Nanobody substitutions against a winged helix DNA-binding domain-containing protein

The target is a winged helix DNA-binding domain-containing protein, or possibly one domain of it. The site lies mainly on its strands, with neighboring loops and helices also contributing.

Target sequence: MTPAEPAPAPAAPDAAGLTHPRRDLDELLTHAVRFSVVAALSGVLKAEFGAVRDSVEVTTPMLSKQVALLEKAGYVEVEKGRVGRRPCTWISLSPEGSAAYARHVAALRAIAGLDH

Starting nanobody: EVQLVESGGGVVQPGGSLRLSCAASGFTISDHSMYWYRQAAGIERELIASIFISGSTHYVDSVKGRFTISRDNSENTMYLQMNSLRAEDTGLYYCAKVSDSGGGFIRKNGPGLYWGQGTLVTVSS

This is the structural model for those sequences.
């Protein structure tokens, strides 16, 4: 008759709860078009919808869909305005969107071993 | 012609309050996103607060909870209420709008902005 071995206890998370850097990836920004839009806006005050569309090389319906998702999350602001007499749609990165982008990029760099 | 005139700067003790005004002429302030910038000695101008046409507002972390941007459309004037002022808030404060002749991508600290003259805020004990 052999003694029974106890089952190993489940591992407890450490006190900080920290795990792999992928935990810091932003779900919305893992989408390539949304990431490209936010990256294009990250260095600017605002941009015309058409300029963003042309820069990220997507169709108007595609950009409209992705911008709507970013707006719903509070990452971008969308504003009707003008350039001269021409109506336009402006898109800008919110402070929340800027922070989400920076965190997402930092997570990508950590995953890739580039965080120095 | 488009003009932006900042006022309300002055000397204030730490923890004090000031309200800055940006009087606009040559355009209707409610038709544009408007911005407050500040410039401390030896530092580039930094965007600190924005008010969009919708009335939505955004702040950088260093002023969030202490500063409030607002506008009075009947006076064609934007305001910055600054509370709990700190020494690091010392600087020249500007209001700005995007130029109507600009388009495409508008850089935060590049061409494409129209600026006021600035009003000086000094926070010292």
């Amino acid at each position: 008759m052999t003694p029974a071995e106890p089952a190993p206890a489940p591992a407890a998370p450490d006190a900080a709860g920290l795990t792999h850097p992928r935990r810091d990836l932003d779900e919305l920004l893992t989408h390539a078009v949304r990431f490209s839009v936010v990256a294009a806006l990250s260095g600017v005050l605002k941009a015309e919808f058409g300029a963003v569309r042309d820069s990220v090389e997507v169709t108007t319906p595609m950009l409209s869909k992705q911008v709507a998702l970013l707006e719903k999350a509070g990452y971008v602001e969308v504003e009707k305005g003008r350039v001269g007499r021409r109506p336009c749609t402006w898109i800008s990165l919110s402070p929340e969107g800027s922070a989400a982008y920076a965190r997402h990029v930092a997570a990508l760099r950590a995953i890739a071993g580039l965080d120095h | 012609e488009v003009q932006l005139v900042e006022s309300g700067g002055g000397v204030v003790q730490p923890g004090g309050s000031l309200r800055l005004s940006c009087a606009a002429s040559g355009f209707t302030i409610s038709d544009h996103s408007m911005y407050w910038y500040r410039q401390a000695a030896g530092i580039e101008r930094e965007l600190i607060a924005s008010i969009f046409i919708s009335g939505s507002t955004h702040y950088v972390d260093s002023v969030k909870g202490r500063f409030t941007i607002s506008r009075d459309n009947s006076e064609n004037t934007m305001y910055l209420q600054m509370n709990s002022l700190r020494a690091e808030d010392t600087g020249l404060y500007y209001c700005a709008k995007v130029s109507d002749s600009g388009g495409g991508f508008i850089r935060k600290n590049g061409p494409g902005l129209y600026w006021g003259q600035g009003t000086l805020v000094t926070v010292s004990s």

All structures and binding outcomes here are computed, not measured. Residues are numbered sequentially along each chain rather than by an antibody scheme. Every substitution is in the nanobody, and each mutant is built on and compared with the best design so far, which changes only where stated.

What does Ile106Glu do in CDR3?

Prediction: Predicted binding is greatly reduced. Ile106 forms backbone hydrogen bonds with target Leu45 and Lys46 and rests against target Leu45 and Trp90. With glutamate, no reliable complex emerges, probably because a charge is poorly tolerated on this nonpolar patch.

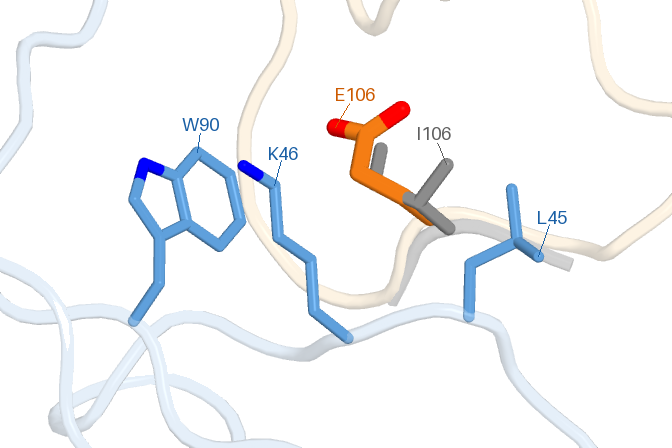
Ile106Glu beside target Leu45, Lys46 and Trp90, with the old side chain gray, the new one orange and target residues blue. Here and below, any dashes link polar atoms that lie close in one sampled model; only those that persist from model to model count as bonds in the text.

How does Val98Trp, also in CDR3, fare?

Prediction: The mutant is predicted to bind far more weakly. Val98 lies against target Lys46, whereas the tryptophan version cannot be placed with confidence. The large ring may simply not fit.

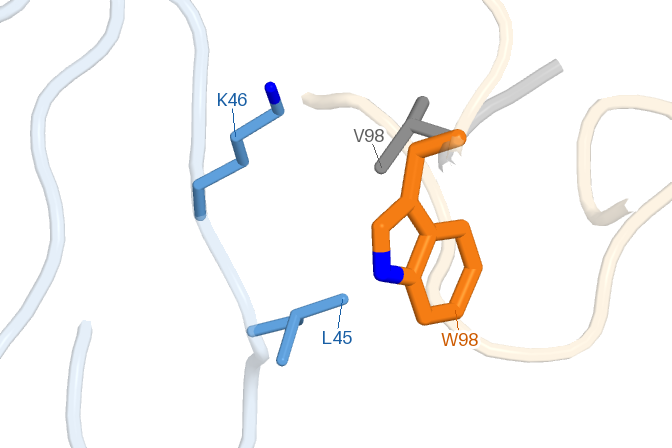
Val98Trp laid onto the earlier design's pose, near target Leu45 and Lys46.

What about Ile53Thr + Phe105Pro, in CDR2 and CDR3?

Prediction: Predicted binding is sharply reduced. Thr53 still touches target Glu79. Phe105 spans target Ala40, Val44, Ala47, Ala51, Val52 and Ser55, but proline reaches only Val44 and Ala47, and nanobody Gly104 loses its hydrogen bonds to target Glu48. Proline may distort the loop, though neither substitution is tested alone.

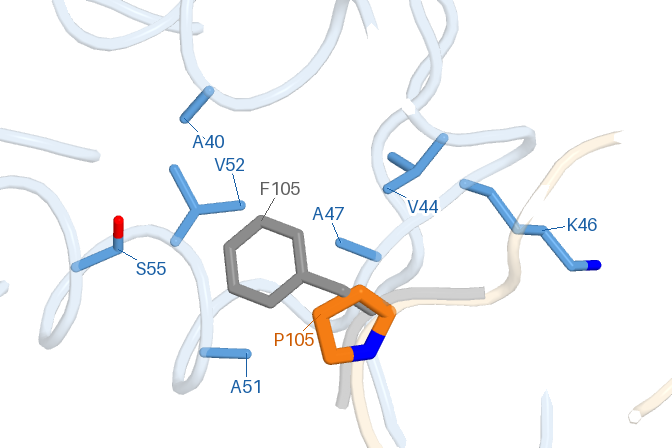
Phe105Pro with target residues including Val44, Ala47 and Ala51.

What follows from Tyr35Glu + His58Asn, in CDR1 and CDR2?

Prediction: This pair is predicted to bind much more weakly. Originally Tyr35 touches target Leu45, while His58 hydrogen-bonds to target Glu77 and meets Ser94 and Pro95. The mutant has no dependable bound arrangement. A charge beside the leucine is a plausible cause, but the two effects cannot be separated.

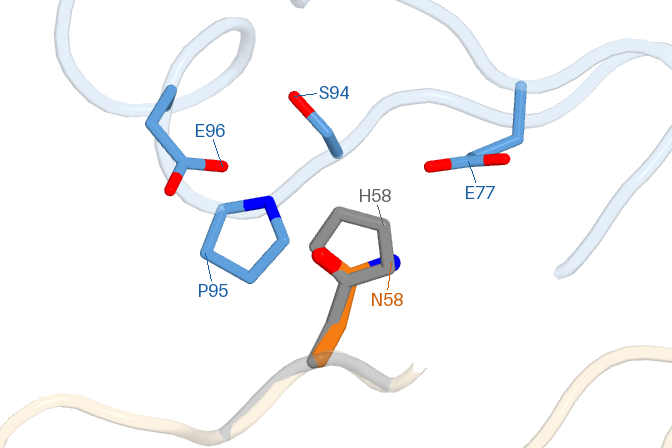
His58Asn laid onto the earlier design's pose, near target Glu77, Ser94 and Pro95.

Does Asp100Ser in CDR3 make a difference?

Prediction: Predicted binding is essentially unchanged, and aspartate stays. Either residue hydrogen-bonds to target Gly84 backbone to backbone, which may be why the side chain matters little.

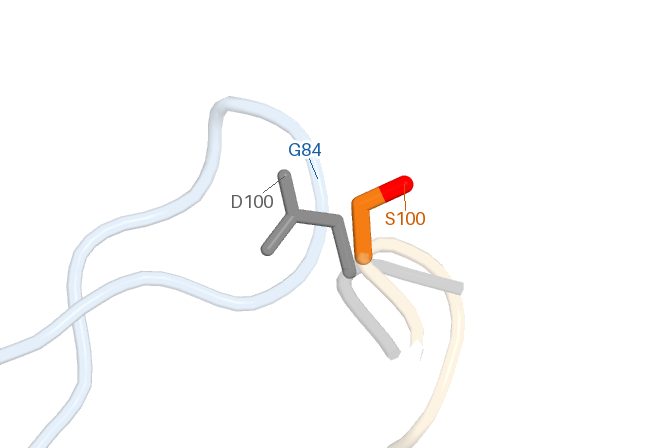
Asp100Ser beside target Gly84.

What happens with Phe105Ile?

Prediction: It is predicted to bind more tightly and becomes the best design so far. Isoleucine covers less of the target than the ring, keeping Val44, Ala47 and Ala51. Elsewhere, nanobody Leu47 in the framework reaches target Leu45, and the backbones of nanobody Ile53 and Lys108 gain hydrogen bonds to target Glu79 and Gly43, respectively. A compact hydrophobic side chain may let the surrounding interface settle closer.

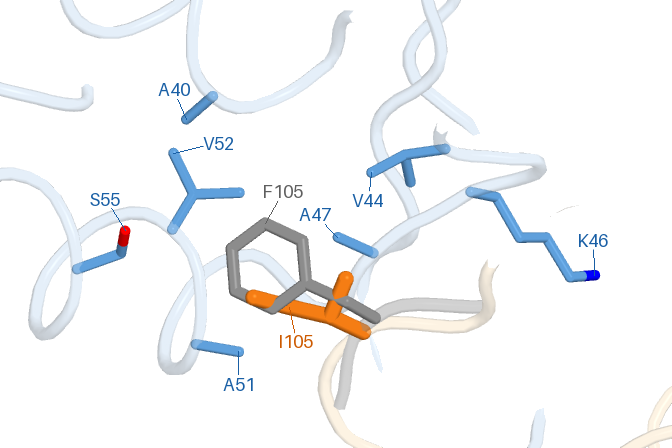
Phe105Ile with target residues including Val44, Ala47 and Ala51.

How does Ile106Glu behave with Ile105 beside it?

Prediction: Predicted binding is again greatly reduced. The fit of Ile106 against target Leu45 and Trp90 gives way to an uncertain placement, suggesting that this patch disfavors a carboxylate with either neighbor.

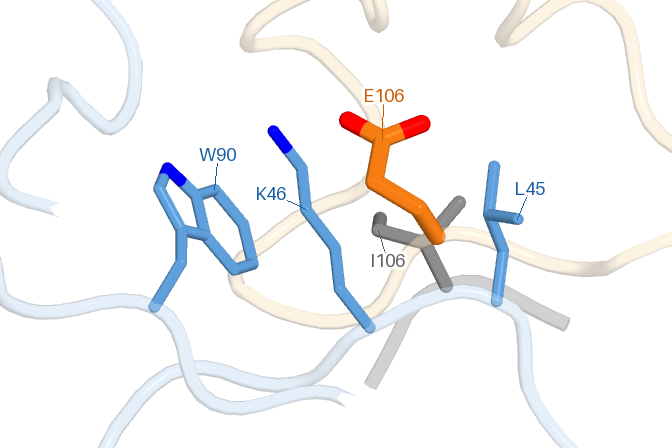
Ile106Glu beside target Leu45, Lys46 and Trp90.

What is the effect of Ile105Trp + Arg107Trp in CDR3?

Prediction: The mutant is predicted to bind far more weakly. Trp105 covers the broad patch that phenylalanine did, and Trp107 leans on target Val44, which arginine only grazed. However, nanobody Lys108 loses its backbone hydrogen bond and packing with target Gly43. The added bulk may displace the loop, with either ring or both responsible.

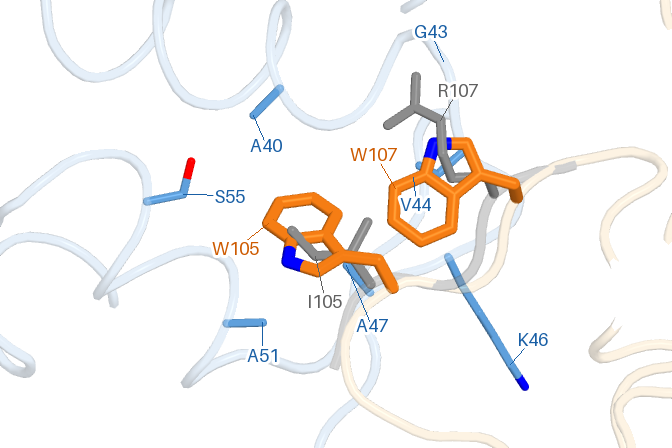
Ile105Trp + Arg107Trp with target residues including Gly43, Val44 and Ala47.

And Gly102Leu, in the same loop?

Prediction: Predicted binding is about the same, so the substitution is not kept. Glycine only skims target Val83, and leucine only skims Val83 and Trp90, consistent with a position on the rim of the interface.

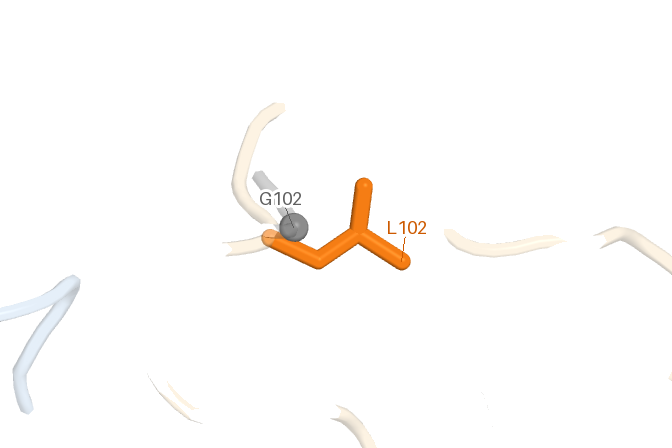
Gly102Leu, with no target residue close enough to be drawn.

What comes of His58Lys + Gly102Ala?

Prediction: Predicted binding is improved, and both substitutions are carried forward. Lys58 gives up histidine's hydrogen bond to target Glu77 for bonds to the target's Leu93 backbone and Ser98, while staying against Pro95. Nanobody Ser54 and Ser56 now bond to that glutamate. Ala102 hardly reaches the target, so the rearranged CDR2 network is an appealing explanation, though neither change is isolated.

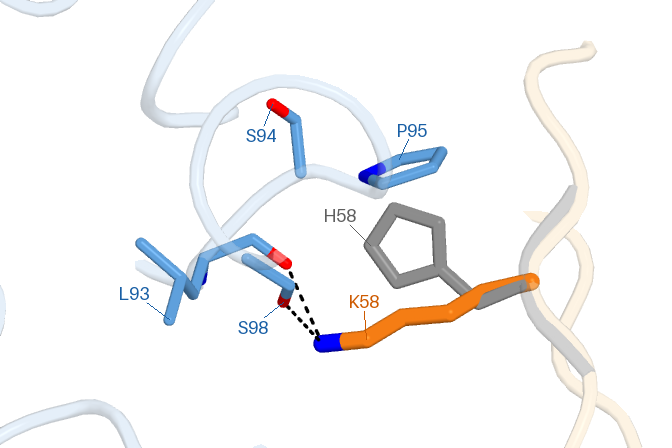
His58Lys, with the old binder laid onto the new pose, near target Leu93, Pro95 and Ser98.

How does Ile106Val compare?

Prediction: It is predicted to bind more weakly. Valine keeps the backbone hydrogen bonds and still touches target Leu45 and Trp90, so the contacts alone do not explain the loss. Being one carbon smaller, it may fill the space less well.

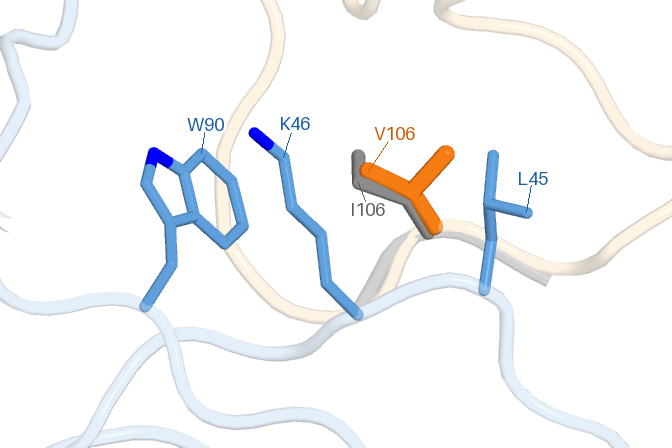
Ile106Val beside target Leu45, Lys46 and Trp90.

What does Ile53Thr + Leu113Gly do across CDR2 and CDR3?

Prediction: Predicted binding is strongly reduced. Ile53 sits against target Glu79 and Leu113 against target Leu45, and without them no trustworthy complex is obtained. Glycine removes nonpolar cover and may loosen CDR3, but threonine could also contribute.

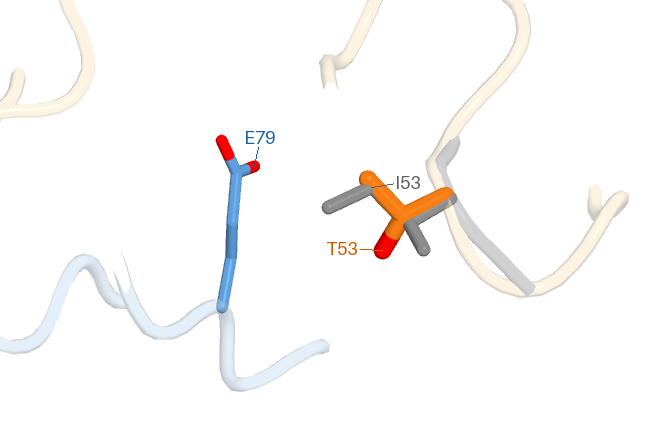
Ile53Thr laid onto the earlier design's pose, beside target Glu79.

What about Gly104His in CDR3?

Prediction: This mutant is predicted to bind much more weakly. Histidine retains glycine's backbone pairing with target Glu48 and adds side-chain contact there. Yet nanobody Ser54 and Ser56 lose their bonds to target Glu77, and nanobody Leu47 leaves target Leu45. Making room for a side chain may shift the nanobody, at a cost that a new salt bridge from its Lys58 to target Glu77 does not repay.

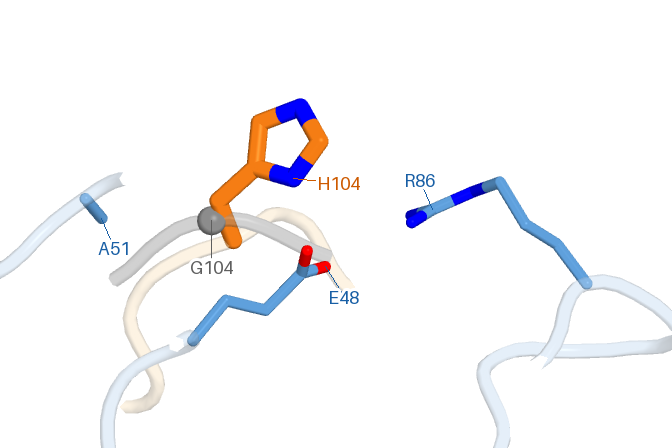
Gly104His near target Glu48, Ala51 and Arg86.

How does Lys108Pro in CDR3 turn out?

Prediction: Predicted binding is improved, making this the best design so far. Proline stays against target Val44 and Leu45, though lysine's contact with Gly43 and hydrogen bond to the Ser42 backbone disappear. Nanobody Val98 now reaches target Trp90, and nanobody Ser33 gains a backbone hydrogen bond to target Glu79. Proline may stiffen the loop in a suitable shape.

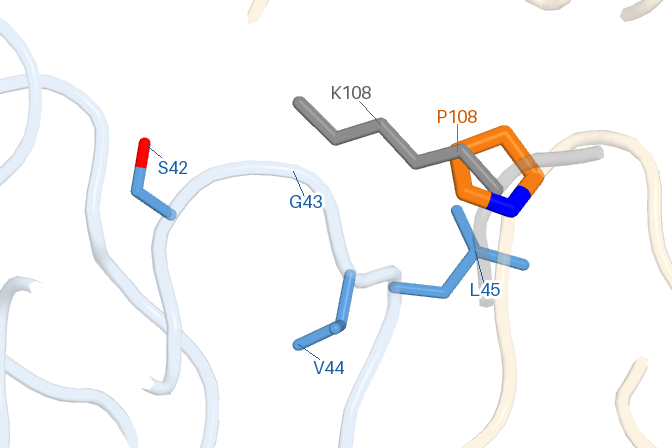
Lys108Pro beside target Ser42, Gly43, Val44 and Leu45.

What does Lys58Asn change?

Prediction: Predicted binding is roughly unchanged, and lysine is retained. Asparagine keeps contact with target Pro95 but lacks the hydrogen bonds to Leu93 and Ser98, suggesting that they contribute little here.

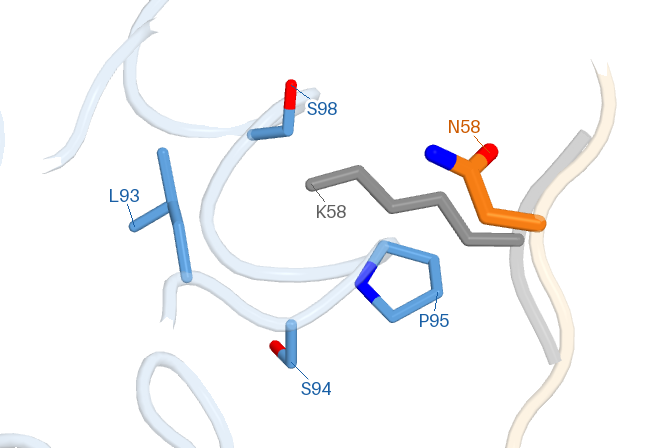
Lys58Asn near target Leu93, Pro95 and Ser98.

How does Phe52Leu + Ser56Arg fare in CDR2?

Prediction: The pair is predicted to bind more weakly. Leu52 stays against target Glu77 but trades Pro95 for Glu79. Arg56 replaces serine's hydrogen bond with salt bridges to target Glu77 and Glu96. Meanwhile nanobody Ser33 loses its backbone bond to target Glu79, and nanobody Leu47 parts from target Leu45. Surface salt bridges may not offset a poorer fit, although either substitution could be responsible.

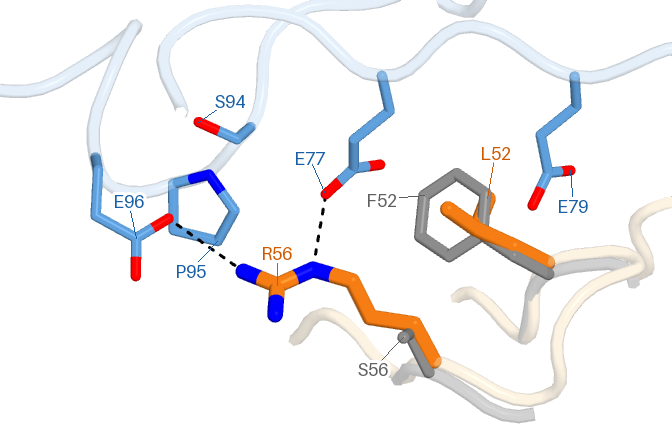
Phe52Leu + Ser56Arg, with the old binder laid onto the new pose, near target Glu77, Glu79, Pro95 and Glu96.

What results from Lys58Asn + Pro108Lys?

Prediction: Predicted binding is reduced. Asn58 again keeps only target Pro95, while Lys108 adds a backbone hydrogen bond to target Gly43. Since Lys58Asn alone is about neutral, losing the proline is the likely cause.

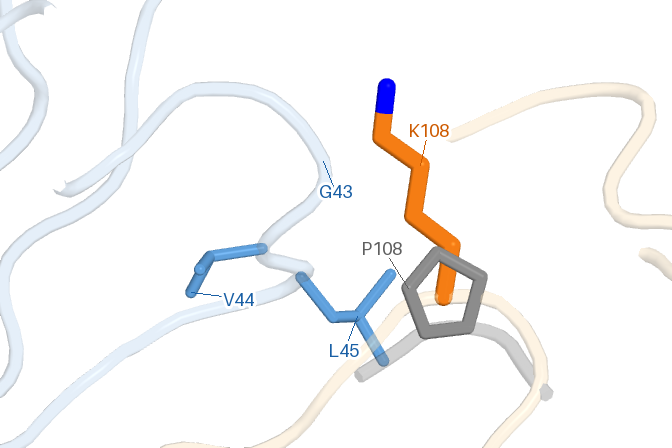
Pro108Lys beside target Gly43, Val44 and Leu45.

What happens with Lys58Arg?

Prediction: Predicted binding is about the same, and lysine stays. Arginine keeps target Pro95 and the Leu93 backbone bond, and bonds to the Ser94 backbone instead of Ser98. This position seems to accept several polar side chains.

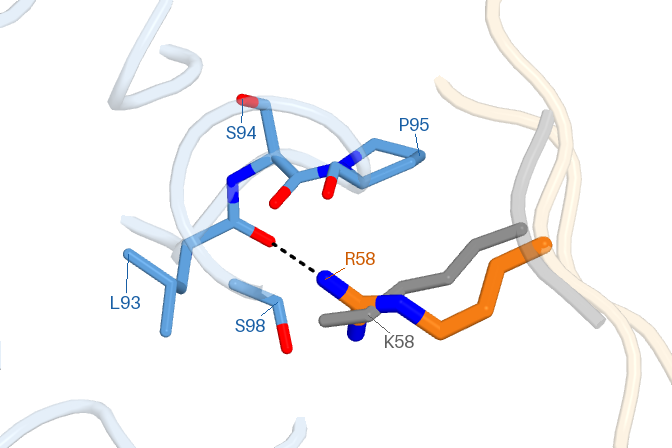
Lys58Arg near target Leu93, Ser94, Pro95 and Ser98.

The best design overall carries His58Lys + Gly102Ala + Phe105Ile + Lys108Pro. It is predicted to bind far more tightly than the start, with a confidently modelled interface.

Final sequence: EVQLVESGGGVVQPGGSLRLSCAASGFTISDHSMYWYRQAAGIERELIASIFISGSTKYVDSVKGRFTISRDNSENTMYLQMNSLRAEDTGLYYCAKVSDSAGGIIRPNGPGLYWGQGTLVTVSS

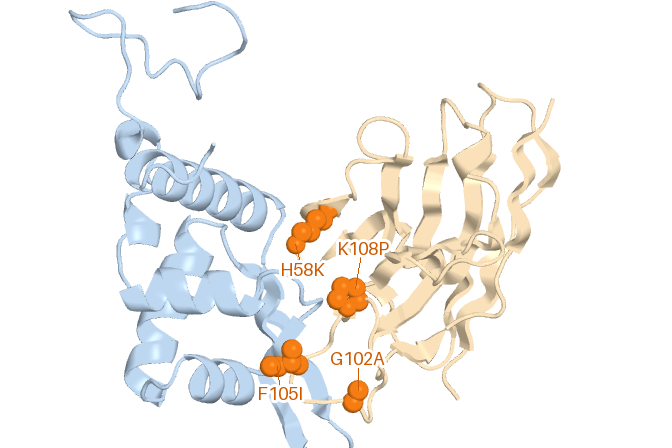
The final complex, with the target pale blue, the nanobody pale orange and side chains that differ from the start as orange spheres.

What does this target want from a binder? The predictions favor a CDR3 that pairs its backbone with target Leu45, Lys46 and Glu48 and covers the nonpolar surface around Val44, Leu45 and Trp90. In the nanobody, that means glycine at 104, isoleucine at 105 and 106, proline at 108 and a modest side chain such as valine at 98. Nanobody Tyr35, Phe52, Ile53, Ser56 and Leu113 look worth keeping, though they are changed only in pairs. Around target Glu77, the favored design uses small hydrogen-bonding side chains. Nanobody position 58 accepts lysine, arginine or asparagine, and 100 and 102 tolerate the changes tried.

The predictions disfavor a negative charge or a shorter side chain at 106, bulk at 98 or 104 and, less certainly, proline or tryptophan at 105. Extra contacts at one position are no guarantee of tighter predicted binding when the rest of the interface shifts.